Nanobody variants against cruciferin CRU4

The target was the cupin type-1 domain of cruciferin CRU4 from Brassica napus: ENLDDPSSADVYKPSLGYISTLNSYNLPILRFLRLSALRGSIHNNAMVLPQWNVNANAALYVTKGKAHIQNVNDNGQRVFDQEISKGQLLVVPQGFAVVKRATSQQFQWIEFKSNDNAQINTLAGRTSVMRGLPLEVISNGYQISPQEAR

The starting nanobody, numbered sequentially along its chain, was: QVQLVETGGGLVQPGGSLRLSCTASGFTISSYSMNWVRQAPGKGLEWLSGISGIDGKTYYADSVKGRFTISRDNAKNTLYLQMNSLQPDDTAVYFCARAYDYSRGDYILYWGQGTQVTVSS

This is the structural model for those sequences.
């Protein structure tokens, strides 16, 4: 299932959650609504390190498996820190950092973003050199502020 | 296929030492930032130490600085964590982890199955 290939995206396949009340087979309608989408998949020995949306709010919907999610606001406070599973949805306000750690063999999700040209920043960037380890932000109580972390 | 295999855990008395090893296959550890993390019972992942794949600099969490030493042997493609002065609250599953891939704006961390360290009297 590949966002870069509309035919392999299988418009017929239910995109539950966000458009369950509309019709998941109408994924193209998201473009008409001036939205953008992201689809991700990671395995149980992986996590997505801190990222945040610069110019959009997002709705994250789990399509397979489970993941532990940490969500940190602009002030560095954790506003969400628990497991989510298939069928659940999490709203991520603009500027809030999110970390995803798979807790099942595979974790898949979709993000719908409130900007048709959504932009993402990451804490680590090319400067993994500076620390060698983006995880310190996740585990040791490091505050995540998009303005301060760069 | 990328694999990380941690070994060297076990039971040790307070004040003791252990050396953990992590053998990598499917990639060259000197090309990536490599890390040690742990998970104590009922807690989330805690980052402990890292070594940069670019310049070899090492980094430590305050909780382990001075007690733990990260190193690697590039010829053996193996990462090490020397742990001294172990305390009961160091009891956890220890994982070595590879961090990388920002080609799509993501950084993804991969880790092995872990090795159990238990510090108890």
């Amino acid at each position: 299932e590949n966002l870069d290939d509309p035919s392999s995206a299988d418009v017929y396949k239910p995109s539950l959650g966000y458009i369950s009340t509309l019709n998941s087979y109408n994924l193209p309608i998201l473009r008409f609504l001036r939205l953008s989408a992201l689809r991700g998949s990671i395995h149980n020995n992986a996590m997505v390190l801190p990222q945040w949306n610069v110019n959009a709010n997002a709705a994250l919907y789990v399509t397979k498996g489970k993941a532990h999610i940490q969500n940190v606001n602009d002030n560095g406070q954790r506003v969400f820190d628990q497991e989510i599973s298939k069928g659940q949805l999490l709203v991520v306000p603009q500027g809030f950092a999110v970390v995803k750690r798979a807790t099942s063999q595979q974790f898949q999700w979709i993000e719908f973003k409130s900007n048709d040209n959504a932009q993402i920043n990451t804490l680590a960037g090319r400067t993994s050199v500076m620390r060698g380890l983006p995880l310190e932000v996740i585990s040791n109580g490091y505050q995540i502020s998009p303005q301060e972390a760069r | 296929q990328v694999q990380l295999v941690e070994t060297g855990g076990g039971l040790v008395q307070p004040g003791g030492s252990l050396r953990l090893s992590c053998t990598a296959s499917g990639f060259t550890i000197s090309s990536y930032s490599m890390n040690w993390v742990r998970q104590a019972p009922g807690k989330g992942l805690e980052w402990l130490s890292g070594i940069s794949g670019i310049d070899g600099k090492t980094y430590y969490a305050d909780s382990v600085k001075g007690r733990f030493t990260i190193s690697r042997d590039n010829a053996k493609n193996t990462l090490y964590l020397q742990m001294n002065s172990l305390q009961p609250d160091d009891t956890a599953v220890y994982f070595c982890a590879r961090a990388y891939d920002y080609s799509r704006g993501d950084y993804i961390l991969y880790w092995g199955q872990g090795t159990q360290v238990t510090v108890s009297s």

Every structure and every effect on binding described here was computed rather than measured.

The first design changed the binder through Ser33Asn in CDR1. The starting nanobody could not be placed reliably on the target, so the partners of Ser33 were unknown. Predicted affinity fell. The variant's placement was also uncertain, leaving no contacts to explain the loss.

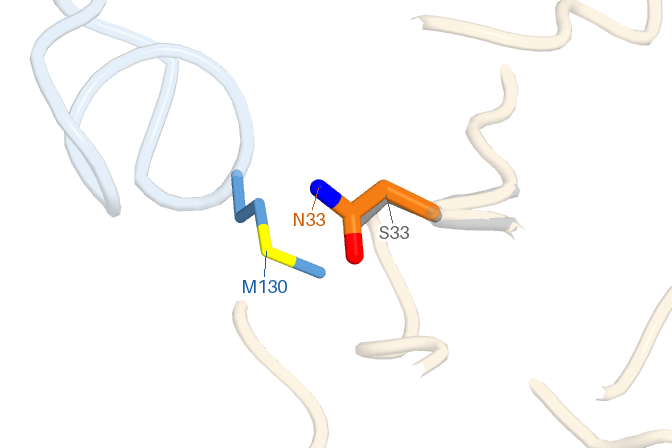
Ser33Asn with target Met130, the old binder overlaid on the new pose, shows the old side chain in gray, the new in orange and the target in blue. Dashes in these pictures mark polar contacts in a single prediction; the text follows the consensus of the predictions, so the two can differ.

Ser33Leu + Asn35Tyr enlarged two CDR1 residues whose contacts were unknown. Predicted affinity after these changes was reduced. No dependable binding mode emerged, and the starting nanobody remained the parent sequence, the best so far and the basis for the next design.

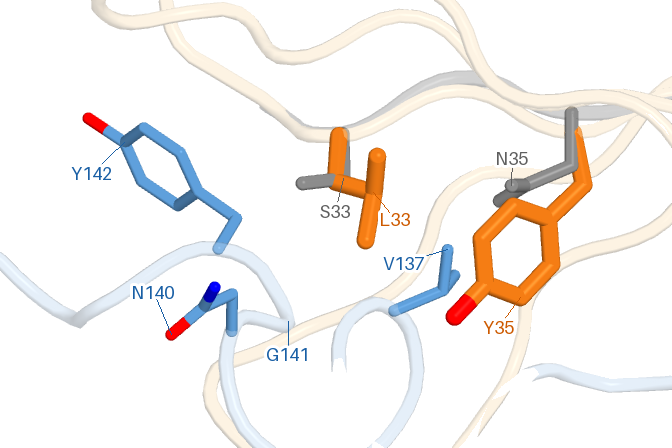
Ser33Leu + Asn35Tyr is overlaid on the old binder beside target Val137, Asn140, Gly141 and Tyr142.

Tyr59Glu + Tyr110Ala removed aromatic rings from CDR2 and CDR3, neither with established partners. What this did to modelled binding was weaken it. The complex again stayed too uncertain to suggest why.

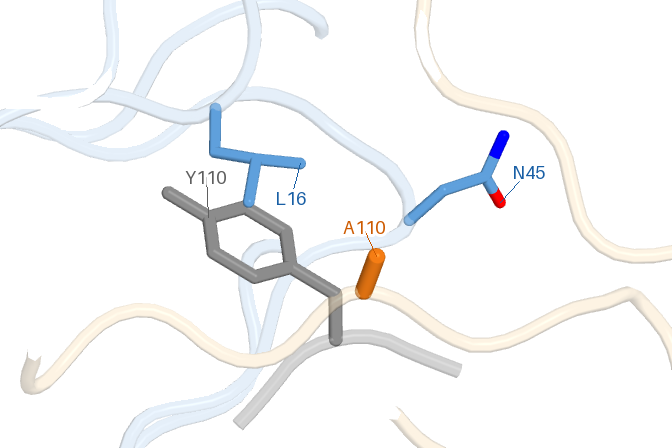
Tyr110Ala is overlaid on the old binder beside target Leu16 and Asn45.

Through Tyr102Trp + Gly105His, two CDR3 positions with unknown surroundings gained bulk, and predicted affinity fell. Without a trustworthy structure, the effect of the larger rings could not be traced.

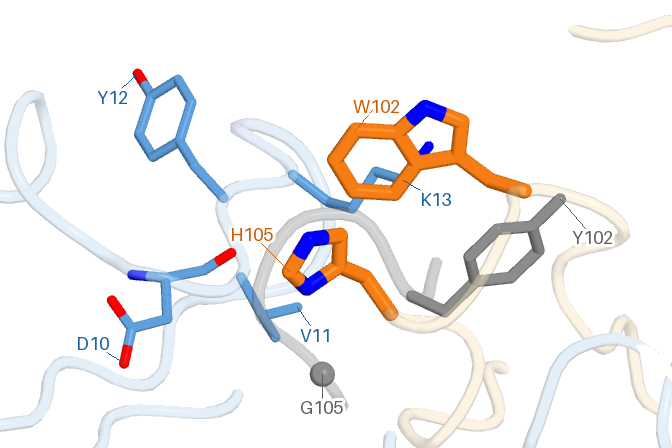
Tyr102Trp + Gly105His is overlaid on the old binder beside target Asp10, Val11, Tyr12 and Lys13.

Ile54Met + Ile108Tyr replaced isoleucines in CDR2 and CDR3, again without known partners. Computed affinity afterward was reduced. This variant also lacked a settled position on the target, so the cause remained open.

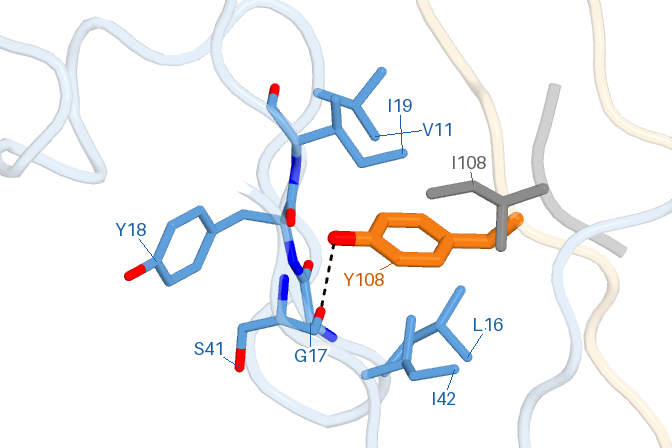
Ile108Tyr is overlaid on the old binder beside target Leu16, Ile19 and Ile42.

Ser33Asp + Tyr102Phe + Asp106Gln added a charge to CDR1 and removed a hydroxyl and a charge from CDR3, all at positions with undefined contacts. What these changes did to predicted binding was strengthen it greatly, and this became the parent sequence. Binder Phe102 lay against target Val11, Lys13 and Leu16, Gln106 rested on target Ile19 and Ile120, and Asp33 grazed target Val129. A less polar CDR3 plausibly suited these largely hydrophobic partners, although no single change could be credited.

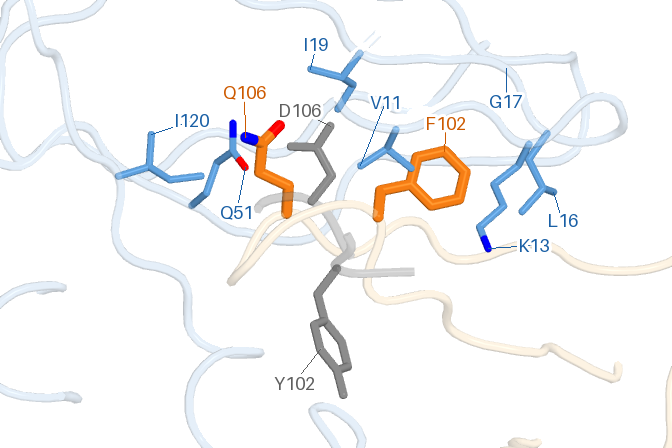
Tyr102Phe + Asp106Gln is overlaid on the old binder beside target Val11, Lys13, Leu16, Ile19 and Ile120.

Through Ile108Val, a binder side chain that touched target Met47 and Val48 lost one carbon. Predicted affinity rose sharply, and the change was carried forward. Val108 sat against target Ile42 and Val48, and the nanobody shifted, bringing its Ser103 onto target Ile19 and its Arg98 into a salt bridge with target Asp10. Valine keeps the beta branching that favors an extended backbone, and its smaller size may have let the loop seat better.

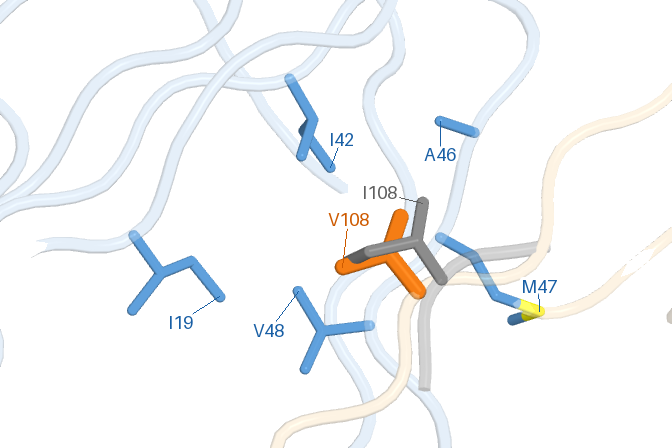
Ile108Val is shown with target Ile42, Met47 and Val48.

Tyr107Gly removed a binder ring that lay across target Leu49, Thr122, Ala124 and Gly125, at a residue whose backbone hydrogen bonded to that of Leu49. Predicted affinity after this change was greatly reduced. The backbone bond survived, but the side-chain packing vanished and the binder moved. That bond alone was apparently insufficient, and glycine's flexibility may have added to the cost of losing the ring.

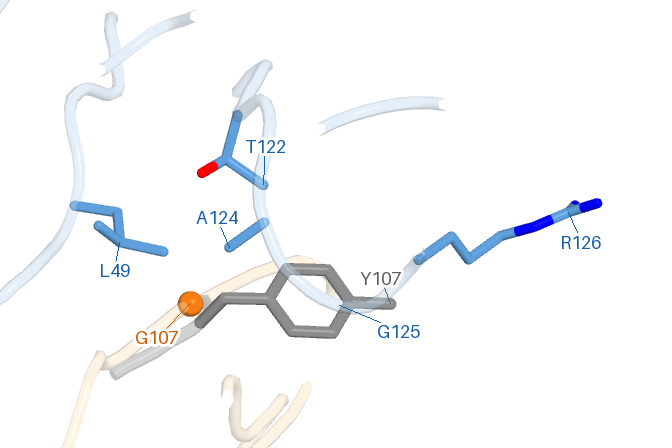
Tyr107Gly is shown with target Leu49, Thr122, Ala124 and Gly125.

Tyr59Ile replaced a CDR2 ring that leaned on target Met130. What it did to modelled binding was leave it about as it was, so the parent sequence stayed. Ile59 found no lasting partner. As the nanobody shifted, its Trp47 exchanged target Met130 and Leu133 for Tyr142, and its Asp33 hydrogen bonded to target Thr127. The tyrosine contact seemed either minor or replaceable.

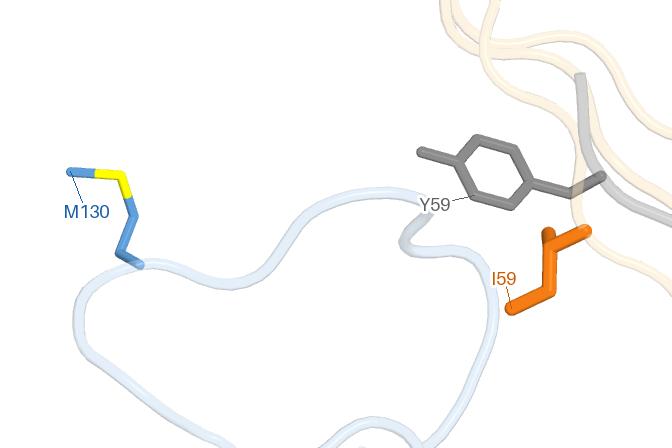
Tyr59Ile is shown with target Met130.

The binder was next modified through Tyr32Asp + Asp101Val + Val108Leu. Its Tyr32 had brushed target Asp10, Asp101 had made a backbone hydrogen bond to the same residue, and Val108 had contacted target Ile42 and Val48. Predicted affinity fell steeply. In the shifted complex, Leu108 met target Leu16, Ala46, Met47 and Val48, Val101 had no stable partner, and binder Arg98 lost its salt bridge. A preference for a small residue at 108 would fit the earlier results, but the other changes could also have been responsible.

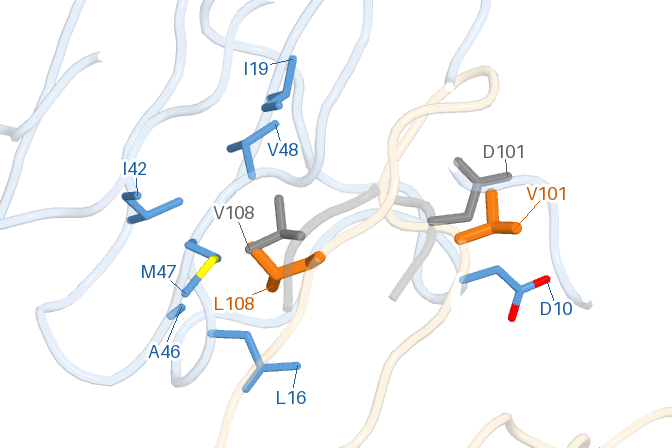
Asp101Val + Val108Leu is shown with target Asp10, Leu16, Ile42, Met47 and Val48.

In Asp33Gln + Ile54Tyr + Arg98Tyr, the outgoing aspartate had touched target Thr127, the isoleucine had no regular partner, and the arginine had paired with target Asp10. Predicted affinity afterward was essentially unchanged, and the changes were not kept. Gln33 hydrogen bonded to the target backbone at Val129, Met130 and Arg131, Tyr98 skimmed target Leu16, and Tyr54 stayed free. The new bonds may have offset the lost salt bridge, or neither may have mattered much.

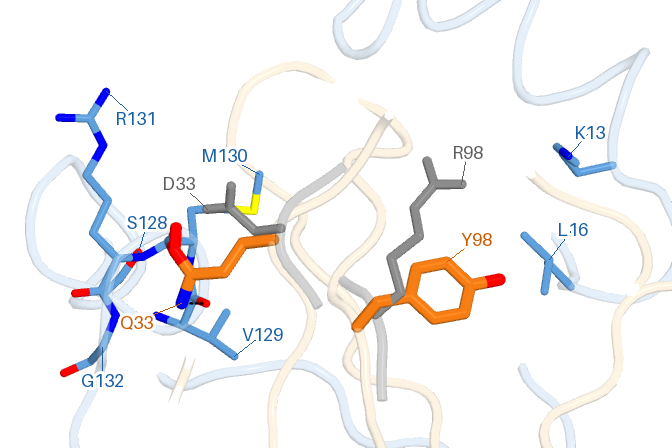
Asp33Gln + Arg98Tyr is shown with target Leu16, Val129, Met130 and Arg131.

Tyr59Met + Tyr110Val replaced two binder tyrosines, the first resting on target Met130 and the second on target Leu16 and Asn45. What the pair did to predicted binding was strengthen it, and both entered the parent sequence. Met59 made no persistent contact, Val110 only brushed target Asn45 and Ala46, and binder Arg98 lost its salt bridge. These contacts did not explain the gain, and neither change was tested alone.

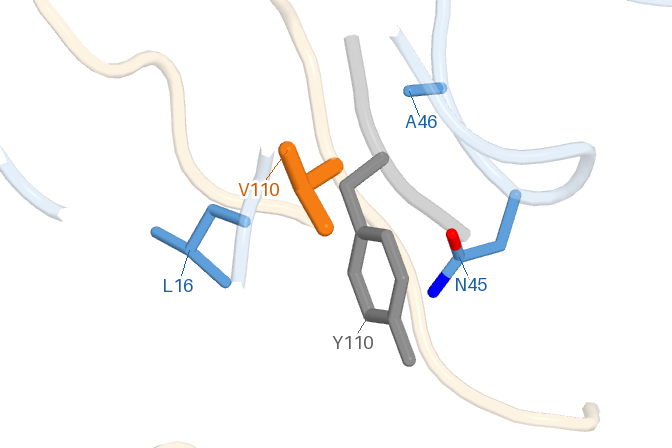
Tyr110Val is shown with target Leu16, Asn45 and Ala46.

Through Gly53Ser + Gln106Asp, the binder changed at a glycine with no steady partner and a glutamine lying on target Ile19 and Ile120. Predicted affinity held about steady, and the parent sequence was retained. Asp106 kept target Ile19 and hydrogen bonded to target Gln51, while Ser53 just reached target Arg126. A polar partner may have compensated for the lost packing, suggesting that position 106 did not have to be neutral.

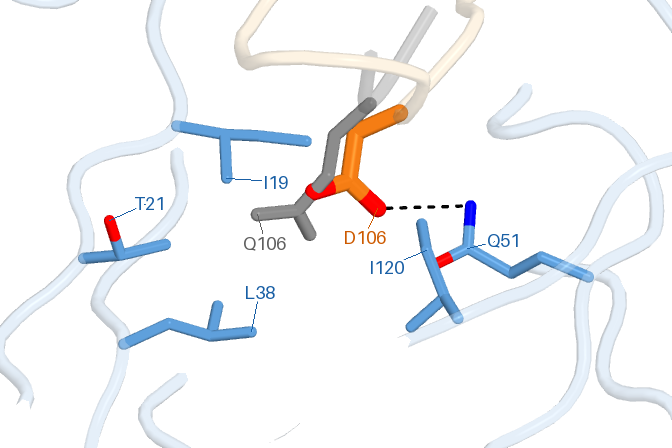
Gln106Asp is shown with target Ile19, Gln51 and Ile120.

Arg104Met removed a CDR3 charge from a residue in only glancing contact with target Ile120. Computed affinity after the change was about the same, and arginine stayed. Met104 lightly touched target Thr21, Asn23 and Ile120. Hydrogen bonds appeared elsewhere, including one from binder Gln1 to target Ser15, without net benefit. Position 104 probably contributed little with either side chain.

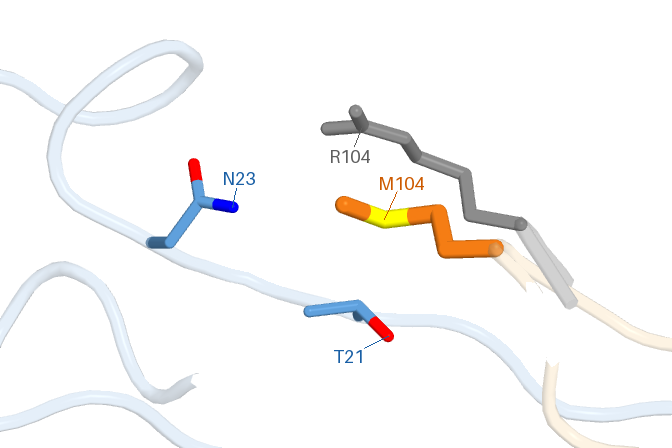
Arg104Met is shown with target Thr21 and Asn23.

Asp33Ser + Phe102Thr + Val110Tyr came next. In the parent sequence, Phe102 covered target Leu16, Gly17, Tyr18 and Ile19, Asp33 grazed target Gly125, and Val110 brushed target Asn45 and Ala46. What the changes did to modelled binding was weaken it severely. Thr102 contacted only target Val11, Ser33 bonded to the backbone of target Ser128, and Tyr110 returned to target Leu16 and Asn45. Binder Tyr100, Ser103 and Val108 also lost contacts. Removing the ring at 102 may have unseated the loop, though its effect was not isolated.

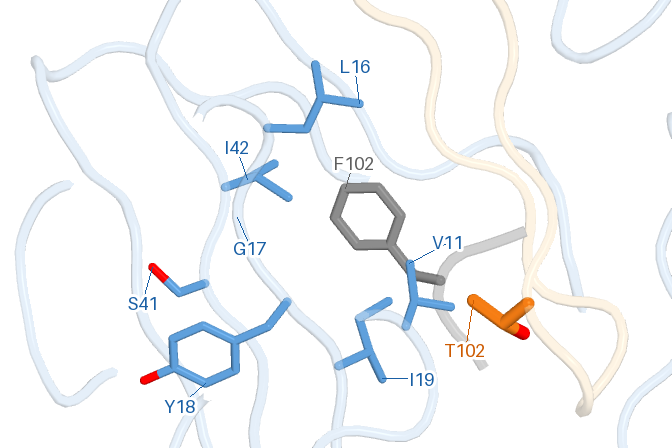
Phe102Thr is shown with target Val11, Leu16, Gly17, Tyr18 and Ile19.

Through Asp33Asn + Ile54Arg + Phe102Tyr, the binder changed at its light contact with target Gly125, at an unengaged isoleucine, and at the ring covering target Leu16 through Ile19. Predicted affinity held roughly level, leaving the parent sequence in place. Tyr102 preserved the ring's contacts and hydrogen bonded to the backbone of target Leu16. Asn33 bonded to the backbone of target Ser128, while Arg54 approached the like charge of target Arg126. Either ring seemed acceptable at 102 here, and repulsion may have cancelled any gain from the new bonds.

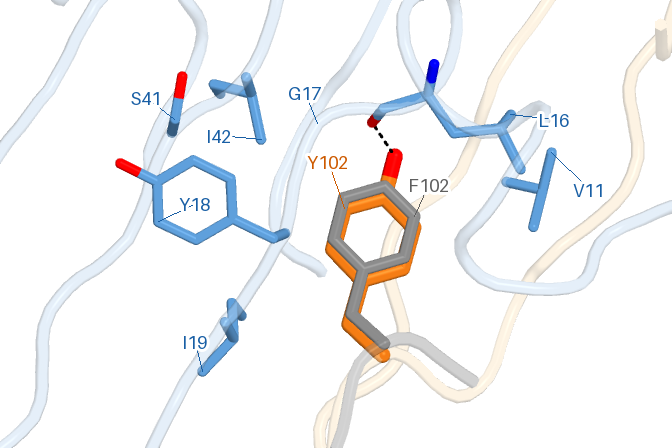
Phe102Tyr is shown with target Leu16, Gly17, Tyr18 and Ile19.

Asp101Glu + Leu109Ala + Val110Tyr altered three CDR3 residues. Leu109 had paired its backbone with target Met47 and set its side chain against target Leu49 and Met130. Binder Asp101 had grazed target Val11, and Val110 target Asn45 and Ala46. Predicted affinity afterward was greatly reduced, and the nanobody could no longer be placed reliably. Loss of leucine's hydrophobic bulk was one plausible cause.

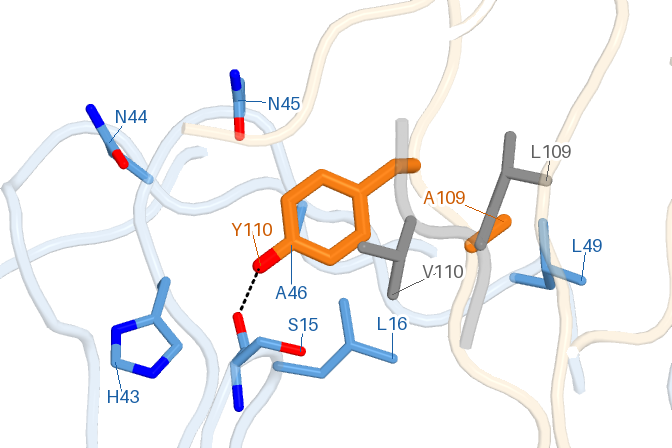
Leu109Ala + Val110Tyr is shown with target Leu16, Asn45, Ala46 and Leu49.

Ser52Pro + Leu109Ala + Val110Tyr combined the same changes at 109 and 110 with one at a CDR2 serine that had no consistent target contact. What they did to predicted binding was weaken it sharply, again leaving the complex uncertain. The repetition pointed toward the shared pair without separating its members, and proline could also have distorted CDR2.

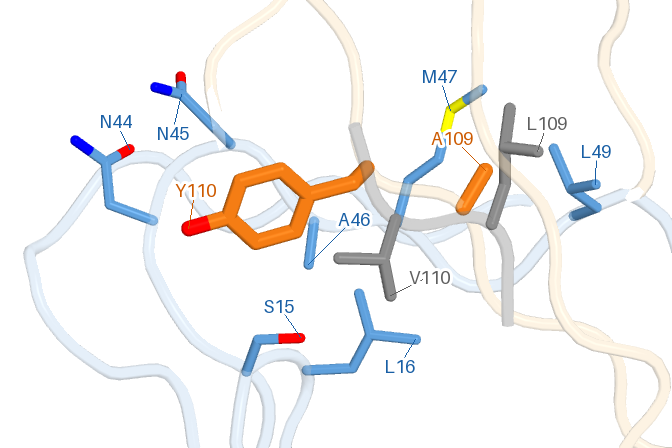
Leu109Ala + Val110Tyr is shown with target Leu16, Asn45, Met47 and Leu49.

Through Phe102Tyr + Gln106Asp + Val110Tyr, the binder changed where it covered target Leu16 through Ile19, rested on target Ile19 and Ile120, and brushed target Asn45 and Ala46. Predicted affinity fell steeply, with no reliable structure to explain it. Tyr102 and Asp106 had each been tolerated in designs carrying Val110, so the return of Tyr110, or the combination itself, was the likelier cause.

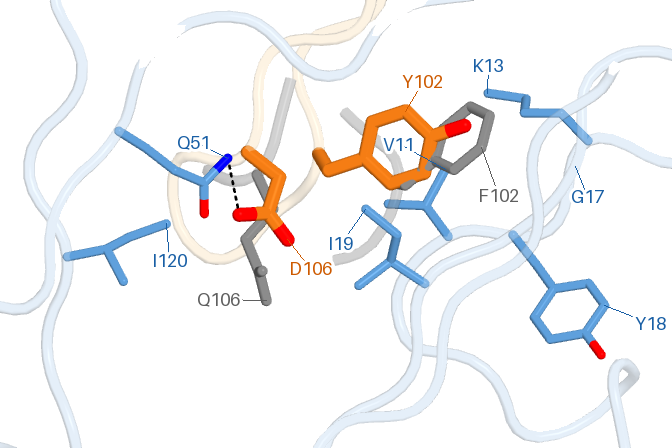
Phe102Tyr + Gln106Asp is shown with target Gly17, Tyr18, Ile19, Gln51 and Ile120.

The best design overall carried Ser33Asp + Tyr59Met + Tyr102Phe + Asp106Gln + Ile108Val + Tyr110Val. It had a confidently modelled interface and was predicted to bind far better than the start. Its sequence was: QVQLVETGGGLVQPGGSLRLSCTASGFTISSYDMNWVRQAPGKGLEWLSGISGIDGKTMYADSVKGRFTISRDNAKNTLYLQMNSLQPDDTAVYFCARAYDFSRGQYVLVWGQGTQVTVSS

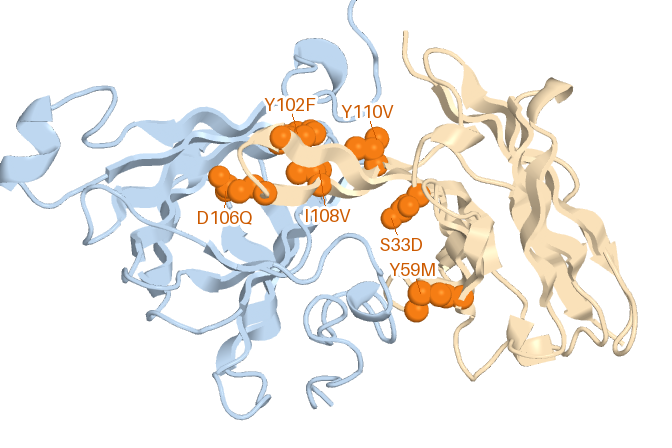
The whole final complex shows the target in pale blue, the binder in pale orange and the side chains that differ from the start as orange spheres.

The predictions favored a binder whose CDR3 paired with the target's backbone like an added strand while covering nearby hydrophobic residues. Binder Tyr107, Leu109 and the adjoining framework residue Trp111 made backbone hydrogen bonds with target Leu49, Met47 and Asn45, respectively. The framework added support, with Gln39 and Leu45 at target Arg101 and Trp47 at target Met130 and Arg131, although these residues were never varied.

The clearest preferences, each isolated by a single change, were for tyrosine over glycine at binder position 107, covering target Leu49, Thr122 and Ala124, and for compact valine over isoleucine at 108, against target Ile42 and Val48. Combined changes suggested, less firmly, an aromatic ring at 102 over target Leu16 through Ile19, a hydrophobic residue of leucine's size at 109, and valine rather than tyrosine at 110. Glutamine served at 106, with aspartate tolerated in one setting, while binder positions 33, 54, 59 and 104 accepted varied side chains.

The predictions argued against stripping bulk from binder positions 102, 107 or 109 and against enlarging the valines at 108 or 110. Extra hydrogen bonds around the edge of the interface brought no dependable gain in predicted affinity, so the fit of CDR3 appeared to matter most.